Researcher: How does a binder cover a surface where greasy leucines sit among charged side chains that favor water? That is the problem at this site on an antibiotic biosynthesis monooxygenase from Chloroflexota. The binder is a 116-residue nanobody.

The target sequence is: MEVVMYIFQVHHYIKPESVEAYKSATLENALKTRLEPGVLRFEFFQDTADPTHFSLFEVYADMAARDAHLETEHFLKWKDVYLATQARKGEGHEFIAIYPEEGEWKKV

The starting nanobody is: EVQLVESGGGLVQPGRSLTLSCAASGFTVGNSPMGWYRQAPGKQRELVAAIEGSLTAYADSVKGRFTISRDNAKNSIYLQMNSLRPEDTALYYCAAKDRPRVVNYWGQGTQVTVSS

This is the structural model for those sequences.
């Protein structure tokens, strides 16, 4: 079975009064996530035009690394905060790598 | 070659303190993601503390008792463990991610045993 890199981009829409709580929880989760085996990229952005809109860009070496992340204590704790702070349902999209190629992403 | 060498483990009584050290070679600690994991017999390895740049994070079970720190001059990170409990007994590993790599670098571990 070929190992396929998992690329995920998500957009989150946060209640204005909850922005700081969401940011704090997401920073803690990101710090812990970036130390996980198989996490190649985990980046957190805020929209310059809409401070209640955020995006995460996540790249995992394979689906197993993504599945392991979803089982971590820090992810589960973060998810509770996200669900309490979202103003509406977020959007998520999965991608494949066209350029640079998958080998370059995994290069040590 | 990247090497992480842990030290400072030992046998201690509940309520006491220990400081673990992790000396890195083959890369500059700097602002790289680093941290401490632990593994007790029969359990999965768990994240204890993480540091990246000026940010730190802890497992809930150790928050308020453990402090992670970095000394760039010594190319090392530390874990100050206060108010130790028997459930803190584990093999403690230093971990680092040197830029976008698939796997972390691990040390060989240092044993911490908390018992009366």
């Amino acid at each position: 079975m070929e190992v396929v890199m998992y690329i995920f981009q998500v957009h989150h829409y946060i209640k204005p009064e909850s922005v700081e709580a969401y940011k704090s929880a997401t920073l803690e989760n990101a710090l812990k996530t970036r130390l996980e085996p198989g996490v190649l990229r985990f980046e957190f952005f805020q929209d310059t035009a809409d401070p209640t809109h955020f995006s995460l860009f996540e790249v995992y070496a394979d689906m197993a690394a993504r599945d392991a992340h979803l089982e971590t204590e820090h992810f589960l704790k973060w998810k509770d905060v996200y669900l309490a702070t979202q103003a509406r349902k977020g959007e998520g999209h999965e991608f494949i790598a066209i350029y640079p190629e998958e080998g370059e992403w995994k290069k040590v | 070659e990247v090497q992480l060498v842990e030290s400072g483990g030992g046998l201690v009584q509940p309520g006491r303190s220990l400081t673990l050290s992790c000396a890195a070679s083959g890369f500059t600690v700097g602002n790289s993601p680093m941290g401490w994991y632990r593994q007790a017999p029969g359990k999965q390895r768990e994240l204890v503390a993480a540091i990246e740049g000026s940010l730190t994070a802890y497992a809930d079970s150790v928050k308020g008792r453990f402090t992670i720190s970095r000394d760039n001059a010594k190319n090392s990170i530390y874990l100050q463990m206060n108010s130790l409990r028997p459930e803190d007994t584990a093999l403690y590993y230093c971990a680092a991610k040197d830029r976008p790599r698939v796997v972390n670098y691990w040390g060989q571990g240092t044993q911490v045993t908390v018992s009366s």

Modeller: Every structure here is predicted, and every binding outcome is inferred from those structures, never measured. Numbering runs sequentially along each chain, not by an antibody scheme. Each trial mutates the current lead, meaning the best nanobody so far, and is compared with it.

Researcher: Is V to G at position 102 likely to reinforce the interaction?

Modeller: Yes, likely reinforced, and this variant becomes the current lead. In CDR3, the valine touches target L40, A61 and K106 and shares a backbone hydrogen bond with target G38. Glycine only grazes the target, so the contacts don't explain the gain. Perhaps the branched valine constrains the loop unfavorably.

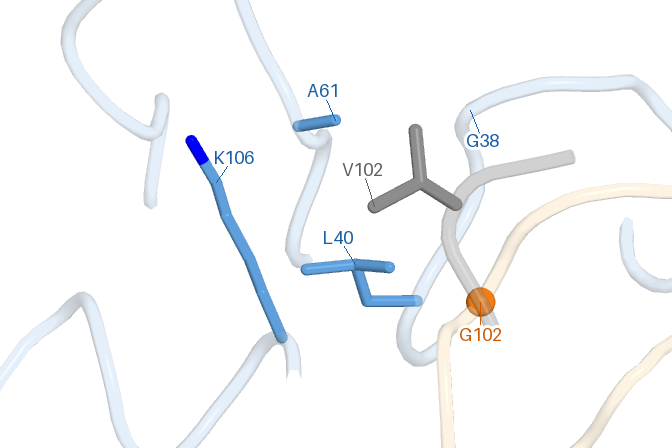
V to G at position 102 near target G38, L40, A61 and K106, with the old side chain gray, the new residue orange and target residues blue. These views use one predicted model apiece and draw its polar contacts as dashes; the text follows the consensus of the predictions, so the two can differ.

Researcher: Which way does affinity move with N to Q at position 104?

Modeller: Upward, as predicted, and the mutation is kept. Both amides hydrogen-bond from CDR3 to the backbone of target L35, but asparagine rests against target P37, whereas glutamine lies against L35 itself. The extra methylene probably lets one side chain both bond to that leucine and cover it.

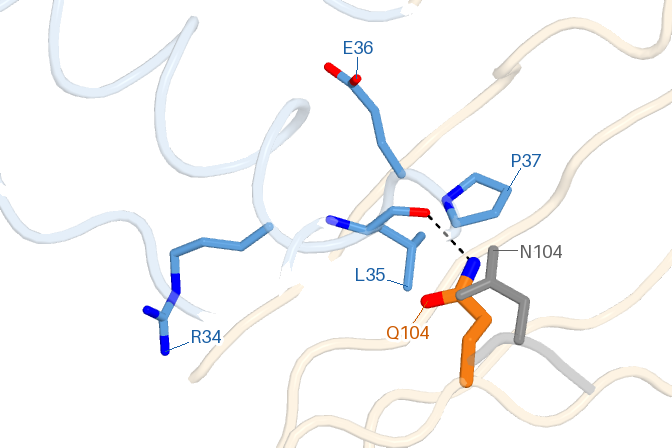
N to Q at position 104, beside target R34, L35, E36 and P37.

Researcher: What is the expected effect of V to K at position 103?

Modeller: Essentially no effect on binding is expected, so the current lead stays. Either CDR3 residue touches target V108, suggesting that the hydrocarbon stem of lysine can stand in for valine.

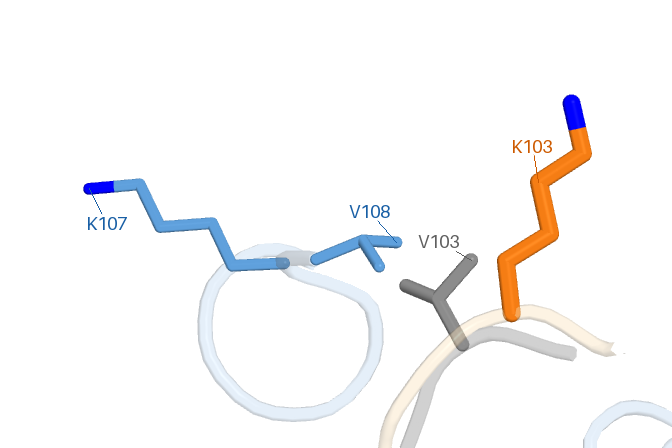
V to K at position 103, beside target K107 and V108.

Researcher: Claim: Y to P at position 58, R to F at position 99 and G to S at position 102 together make a better binder. Agree or disagree?

Modeller: Agree, it is predicted to bind better, and all three carry forward. In CDR2, proline keeps the backbone hydrogen bond that tyrosine makes to target K32. In CDR3, R99 and G102 have no stable partners, while F99 lies against target R34 and L40, and S102 hydrogen-bonds to the backbone of target W105. These additions plausibly outweigh losing binder K63's salt bridge to target E28 and binder W106's contact with target P37, though no single mutation can take the credit.

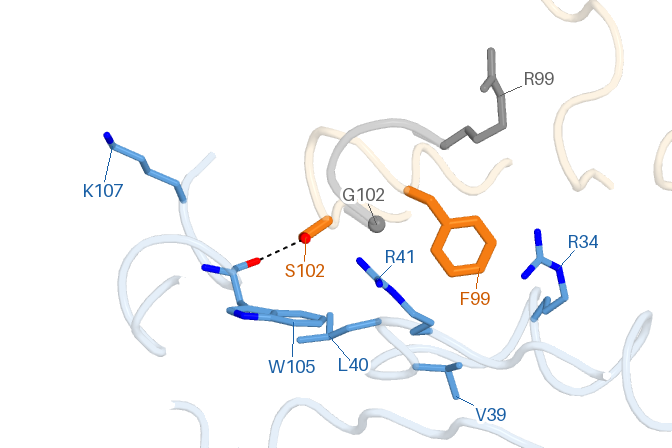
R to F at position 99 and G to S at position 102, near target R34, L40 and W105.

Researcher: Is L to I at position 55 likely to strengthen the interaction?

Modeller: No, it is likely undermined, and leucine stays. Both isomers reach target L31 from CDR2, but with isoleucine, binder A57 loses its contact with L31 while binder A50 gains one. Branching nearer the backbone may shift how the loop sits on this helix.

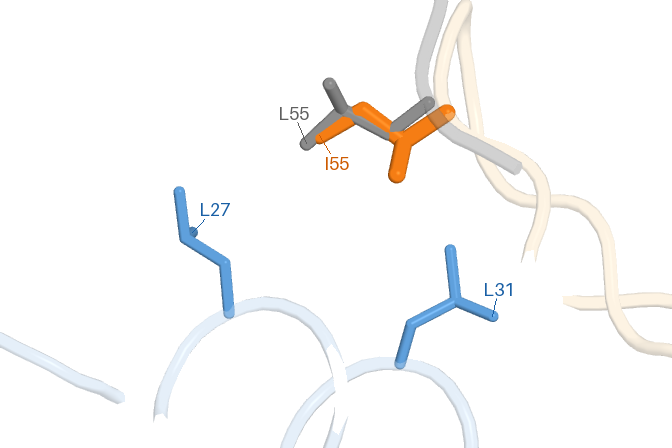
L to I at position 55, beside target L27 and L31.

Researcher: Where does affinity go with G to I at position 35, L to F at position 55 and K to T at position 97?

Modeller: Sharply downward in the prediction, with no reliable binding pose. In the current lead, G35 in CDR1 grazes target L35, L55 meets target L31, and K97 in CDR3 hydrogen-bonds to the backbone of target R34, E36 and V39. Threonine is probably too short to replace that lysine, and the added bulk elsewhere may crowd the interface, but the effects can't be separated.

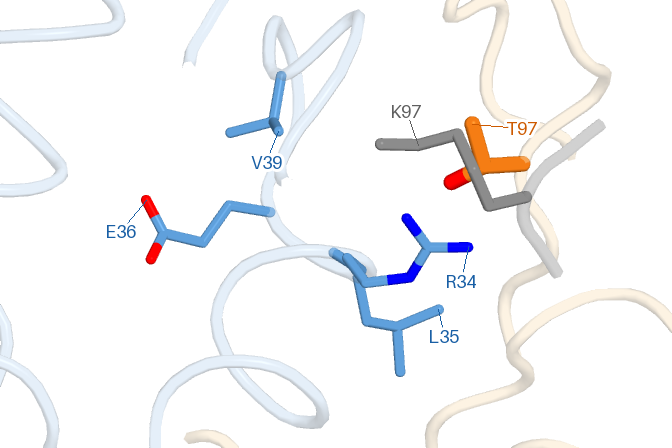
K to T at position 97, overlaid on the earlier design's pose near target R34, L35, E36 and V39.

Researcher: In short, what should Q to G at position 104 do to binding?

Modeller: It is expected to diminish binding. Glycine gives up both the hydrogen bond and the packing that glutamine offers target L35. Binder Y37 and A95 also lose that leucine, although binder P33 and K97 now touch it. Glutamine may therefore help position its neighbors.

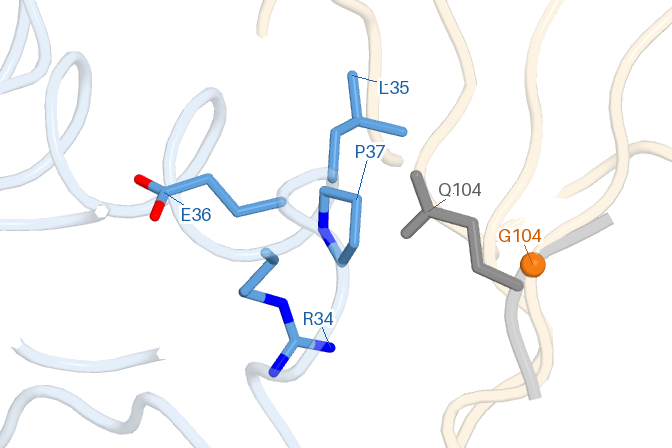
Q to G at position 104, beside target R34, L35, E36 and P37.

Researcher: Claim: the variant with Q to N at position 104 beats the current lead. Agree or disagree?

Modeller: Disagree; it is predicted to bind worse. Asparagine keeps the hydrogen bond to target L35 but again leans on target P37. Binder Y37 loses its hydrogen bond to L35, and binder A95 its contact there. Reach apparently matters as well as the amide.

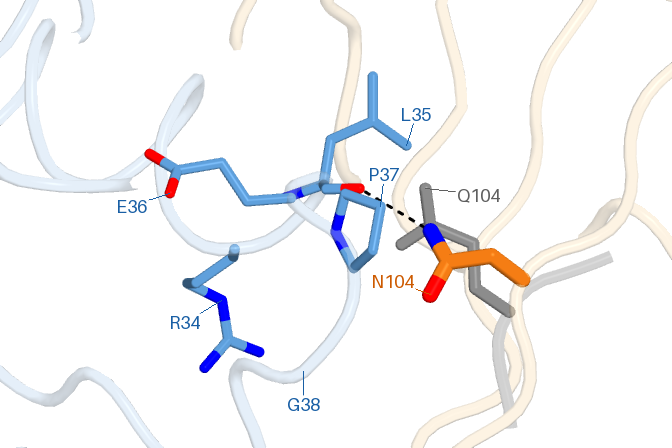
Q to N at position 104, near target L35, P37 and G38.

Researcher: Are P to Y at position 58, F to R at position 99 and R to E at position 101 likely to reinforce the interaction?

Modeller: No, they likely undermine it. Position 58 keeps its backbone bond to target K32. In CDR3, E101 forms a salt bridge with target R41 and touches target W105, where R101 only skims the target's tail. However, F99's packing against target R34 and L40 disappears, as does binder S102's hydrogen bond. The new charge pairing seems not to repay those losses.

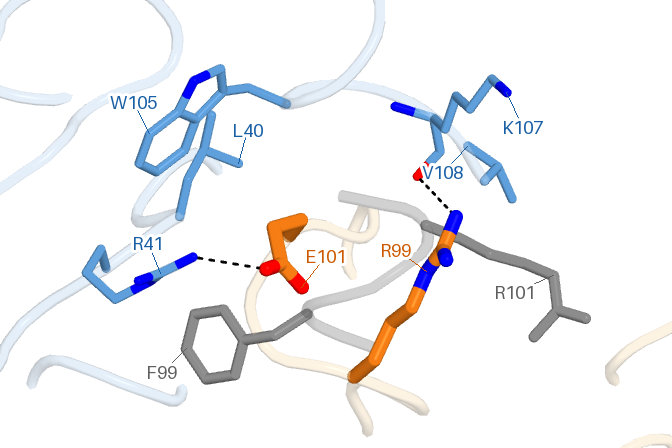
R to E at position 101 and F to R at position 99, with the old binder overlaid on the new pose near target L40, R41 and W105.

Researcher: Which direction does affinity take with E to Y at position 52?

Modeller: Steeply downward, as modelled. This CDR2 glutamate lies against target R34 and forms a salt bridge with it. Tyrosine meets target L31 instead, while binder L55 loses that leucine and binder S102 loses its hydrogen bond. A neutral ring cannot balance the arginine's charge, which probably explains much of the drop.

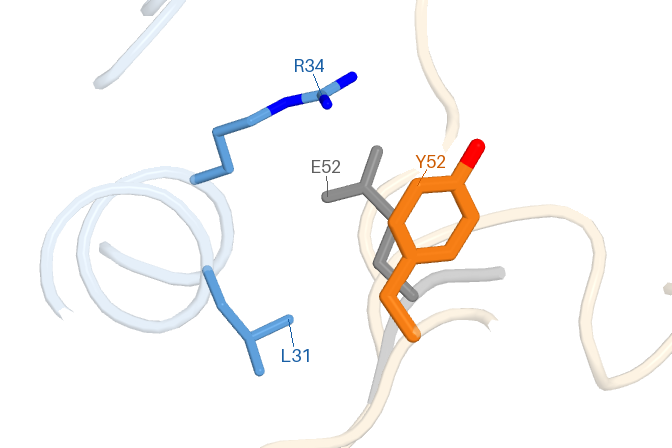
E to Y at position 52, beside target L31 and R34.

Researcher: What effect is expected from G to S at position 35, F to I at position 99 and R to Q at position 101?

Modeller: They are expected to diminish binding greatly. No dependable pose emerges, so the new contacts are unknown. Serine adds a side chain close to target L35, isoleucine removes the ring covering target R34 and L40, and glutamine replaces a lightly engaged arginine. The first two look the likelier causes, though neither is isolated.

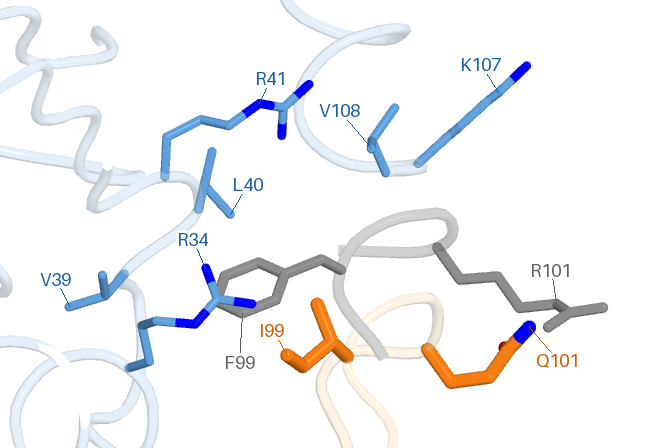
F to I at position 99 and R to Q at position 101, near target R34, L40, K107 and V108.

Researcher: Claim: G to I at position 35, A to M at position 95 and Q to Y at position 104 improve on the current lead. Agree or disagree?

Modeller: Disagree; predicted binding is far worse, and the complex is too uncertain to interpret. All three original residues sit by target L35, with A95 and Q104 of CDR3 pressed against it. Enlarging them together probably leaves that leucine no room.

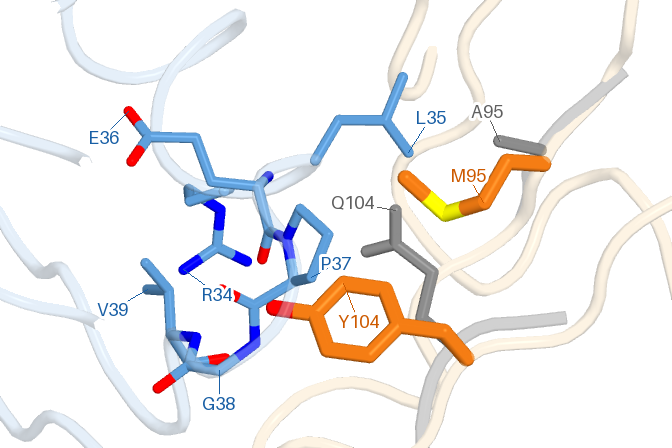
Q to Y at position 104 and A to M at position 95, overlaid on the earlier design's pose near target L35, E36 and P37.

Researcher: Is the interaction likely to be reinforced by M to G at position 34, F to W at position 99 and S to K at position 102?

Modeller: No, it is likely left about as is, and the current lead stands. Binder position 34, in CDR1, hardly reaches target L35 either way. Tryptophan keeps phenylalanine's contacts with target R34 and L40 and adds R41. Lysine trades serine's hydrogen bond for packing against target L40 and W105. Each mutation may be tolerated, or gains and losses may cancel.

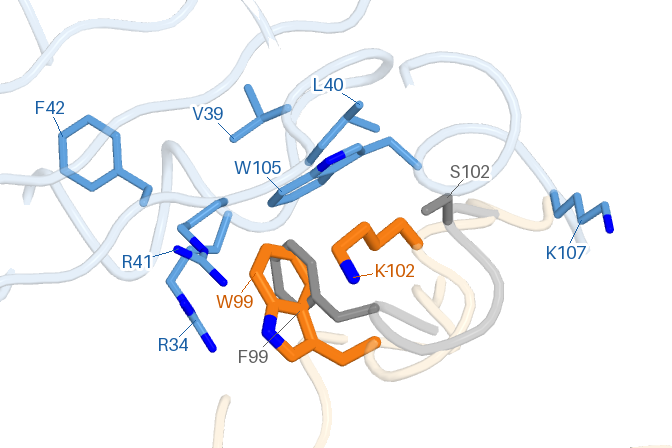
F to W at position 99 and S to K at position 102, near target R34, L40, R41 and W105.

Researcher: Which way does affinity move with G to H at position 35?

Modeller: Far downward in the prediction, with no credible pose. Glycine only brushes target L35, yet replacing it alone is enough. Its value is probably the space it leaves, which an imidazole ring would fill.

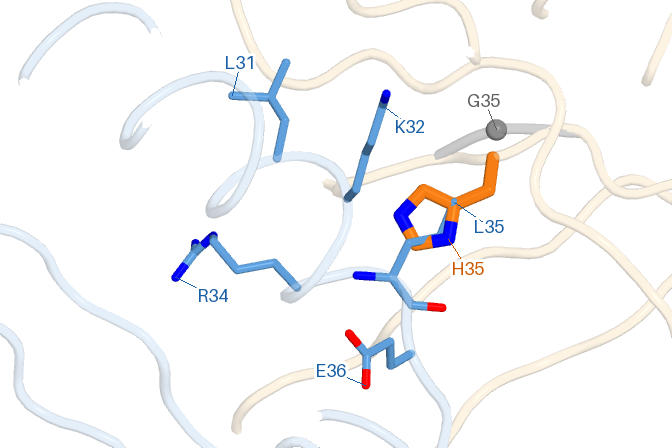
G to H at position 35, overlaid on the earlier design's pose near target L31, R34 and L35.

Researcher: What is the expected effect of K to I at position 97, F to R at position 99 and Q to N at position 104?

Modeller: Binding is expected to fall greatly, and the nanobody cannot be placed with confidence. Isoleucine's side chain cannot donate lysine's hydrogen bonds to the target backbone, arginine removes the ring beside target R34 and L40, and asparagine shortens the reach to target L35. All three may contribute.

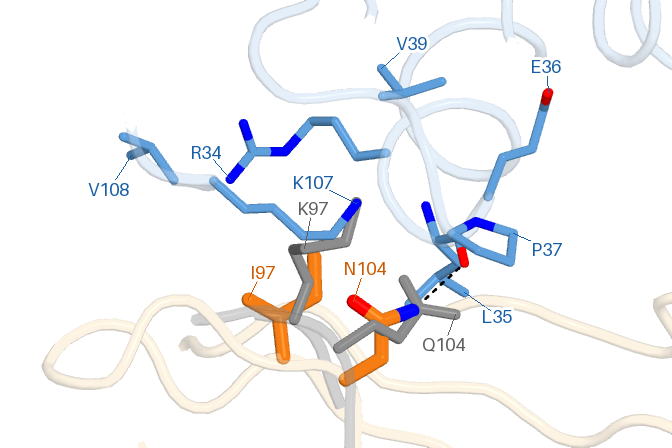
K to I at position 97 and Q to N at position 104, near target R34, L35, E36 and V39.

Researcher: Claim: G to N at position 35 gives a better binder than the current lead. Agree or disagree?

Modeller: Disagree; it is computed to bind far worse, without a trustworthy pose. Even a modest polar side chain seems too much where glycine approaches target L35, although an effect on the nanobody's own shape is also possible.

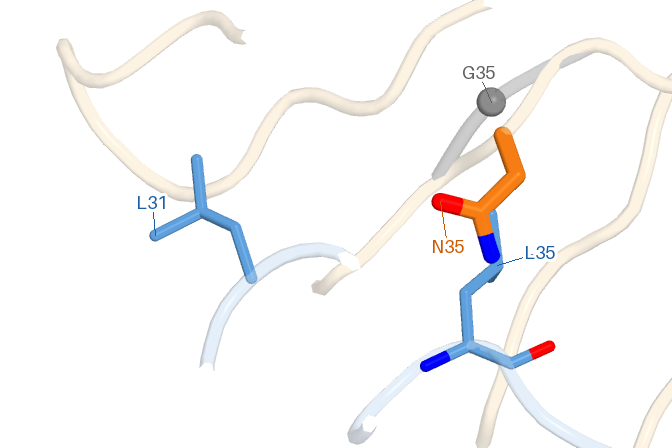
G to N at position 35, overlaid on the earlier design's pose near target L31 and L35.

Researcher: Are M to Y at position 34, L to Y at position 55 and A to Y at position 57 likely to strengthen the interaction?

Modeller: No, they likely weaken it severely. Binder position 34 stays marginal. In CDR2, both tyrosines retain target L31 and reach L27, and Y57 exchanges target K32 for E28. Meanwhile, binder Y37, A95 and Q104 all lose their packing against target L35. The larger rings may lever the nanobody away from that leucine.

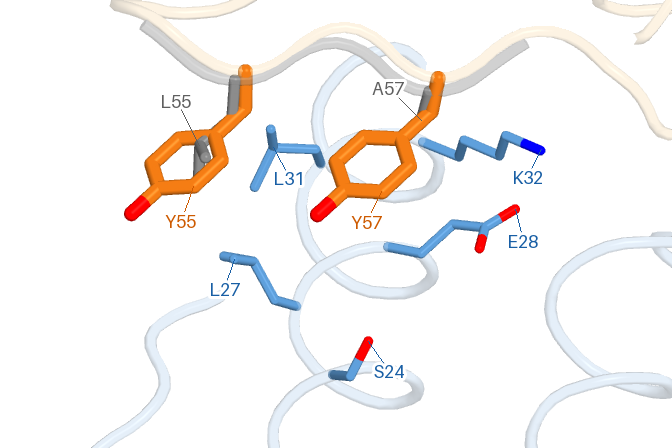
A to Y at position 57 and L to Y at position 55, near target L27, E28, L31 and K32.

Researcher: Where does affinity go with G to V at position 35, E to K at position 52 and R to E at position 101?

Modeller: Strongly downward, as predicted, with no reliable complex to inspect. Valine may crowd target L35, and lysine puts a positive charge where glutamate pairs with target R34. Position 101 starts with only glancing contact to target K107 and V108. Each mutation's share is unresolved.

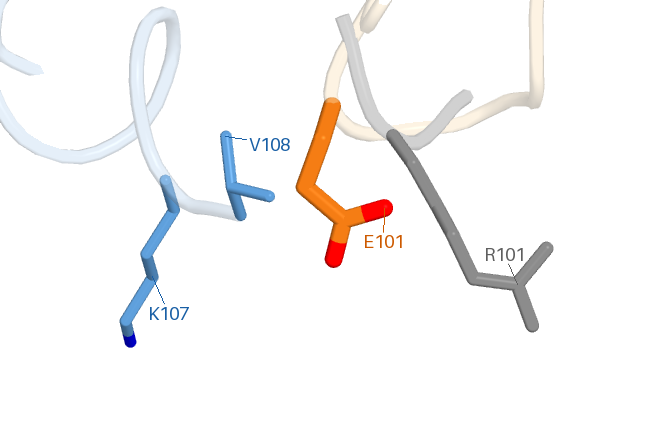
R to E at position 101, overlaid on the earlier design's pose near target K107 and V108.

Researcher: Which design comes out best overall?

Modeller: The one from the fourth trial, which has a confidently modelled interface and is predicted to bind far better than the start. Its net mutations are Y to P at position 58, R to F at position 99, V to S at position 102 and N to Q at position 104.

Its sequence is: EVQLVESGGGLVQPGRSLTLSCAASGFTVGNSPMGWYRQAPGKQRELVAAIEGSLTAPADSVKGRFTISRDNAKNSIYLQMNSLRPEDTALYYCAAKDFPRSVQYWGQGTQVTVSS

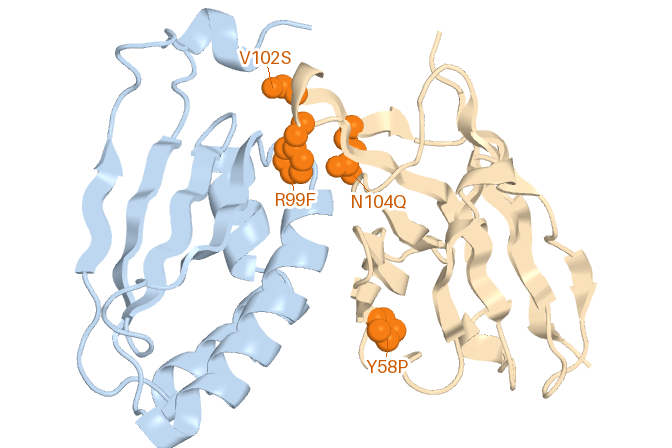
The whole final complex, with the target pale blue, the binder pale orange and side chains that differ from the start as orange spheres.

Researcher: What does this target want from a binder?

Modeller: The predictions favor a close fit around target L35, with glycine at binder position 35 leaving room, Y37 and A95 alongside, and glutamine at 104 supplying both packing and a hydrogen bond. They favor glutamate at 52 opposite target R34, and leucine over isoleucine at 55 against target L31.

With less certainty, because these change only in combinations, they favor lysine at 97 to bond with the target backbone, an aromatic ring at 99 over target R34 and L40, a small residue at 57 and serine at 102. Framework L47 touches target K32 and framework D60 pairs with target K77, but neither is varied. Position 103 accepts valine or lysine.

The predictions argue against adding a side chain at binder position 35, losing the negative charge at 52, valine at 102, shortening 104, and adding bulk that gains peripheral contacts while loosening the fit around target L35.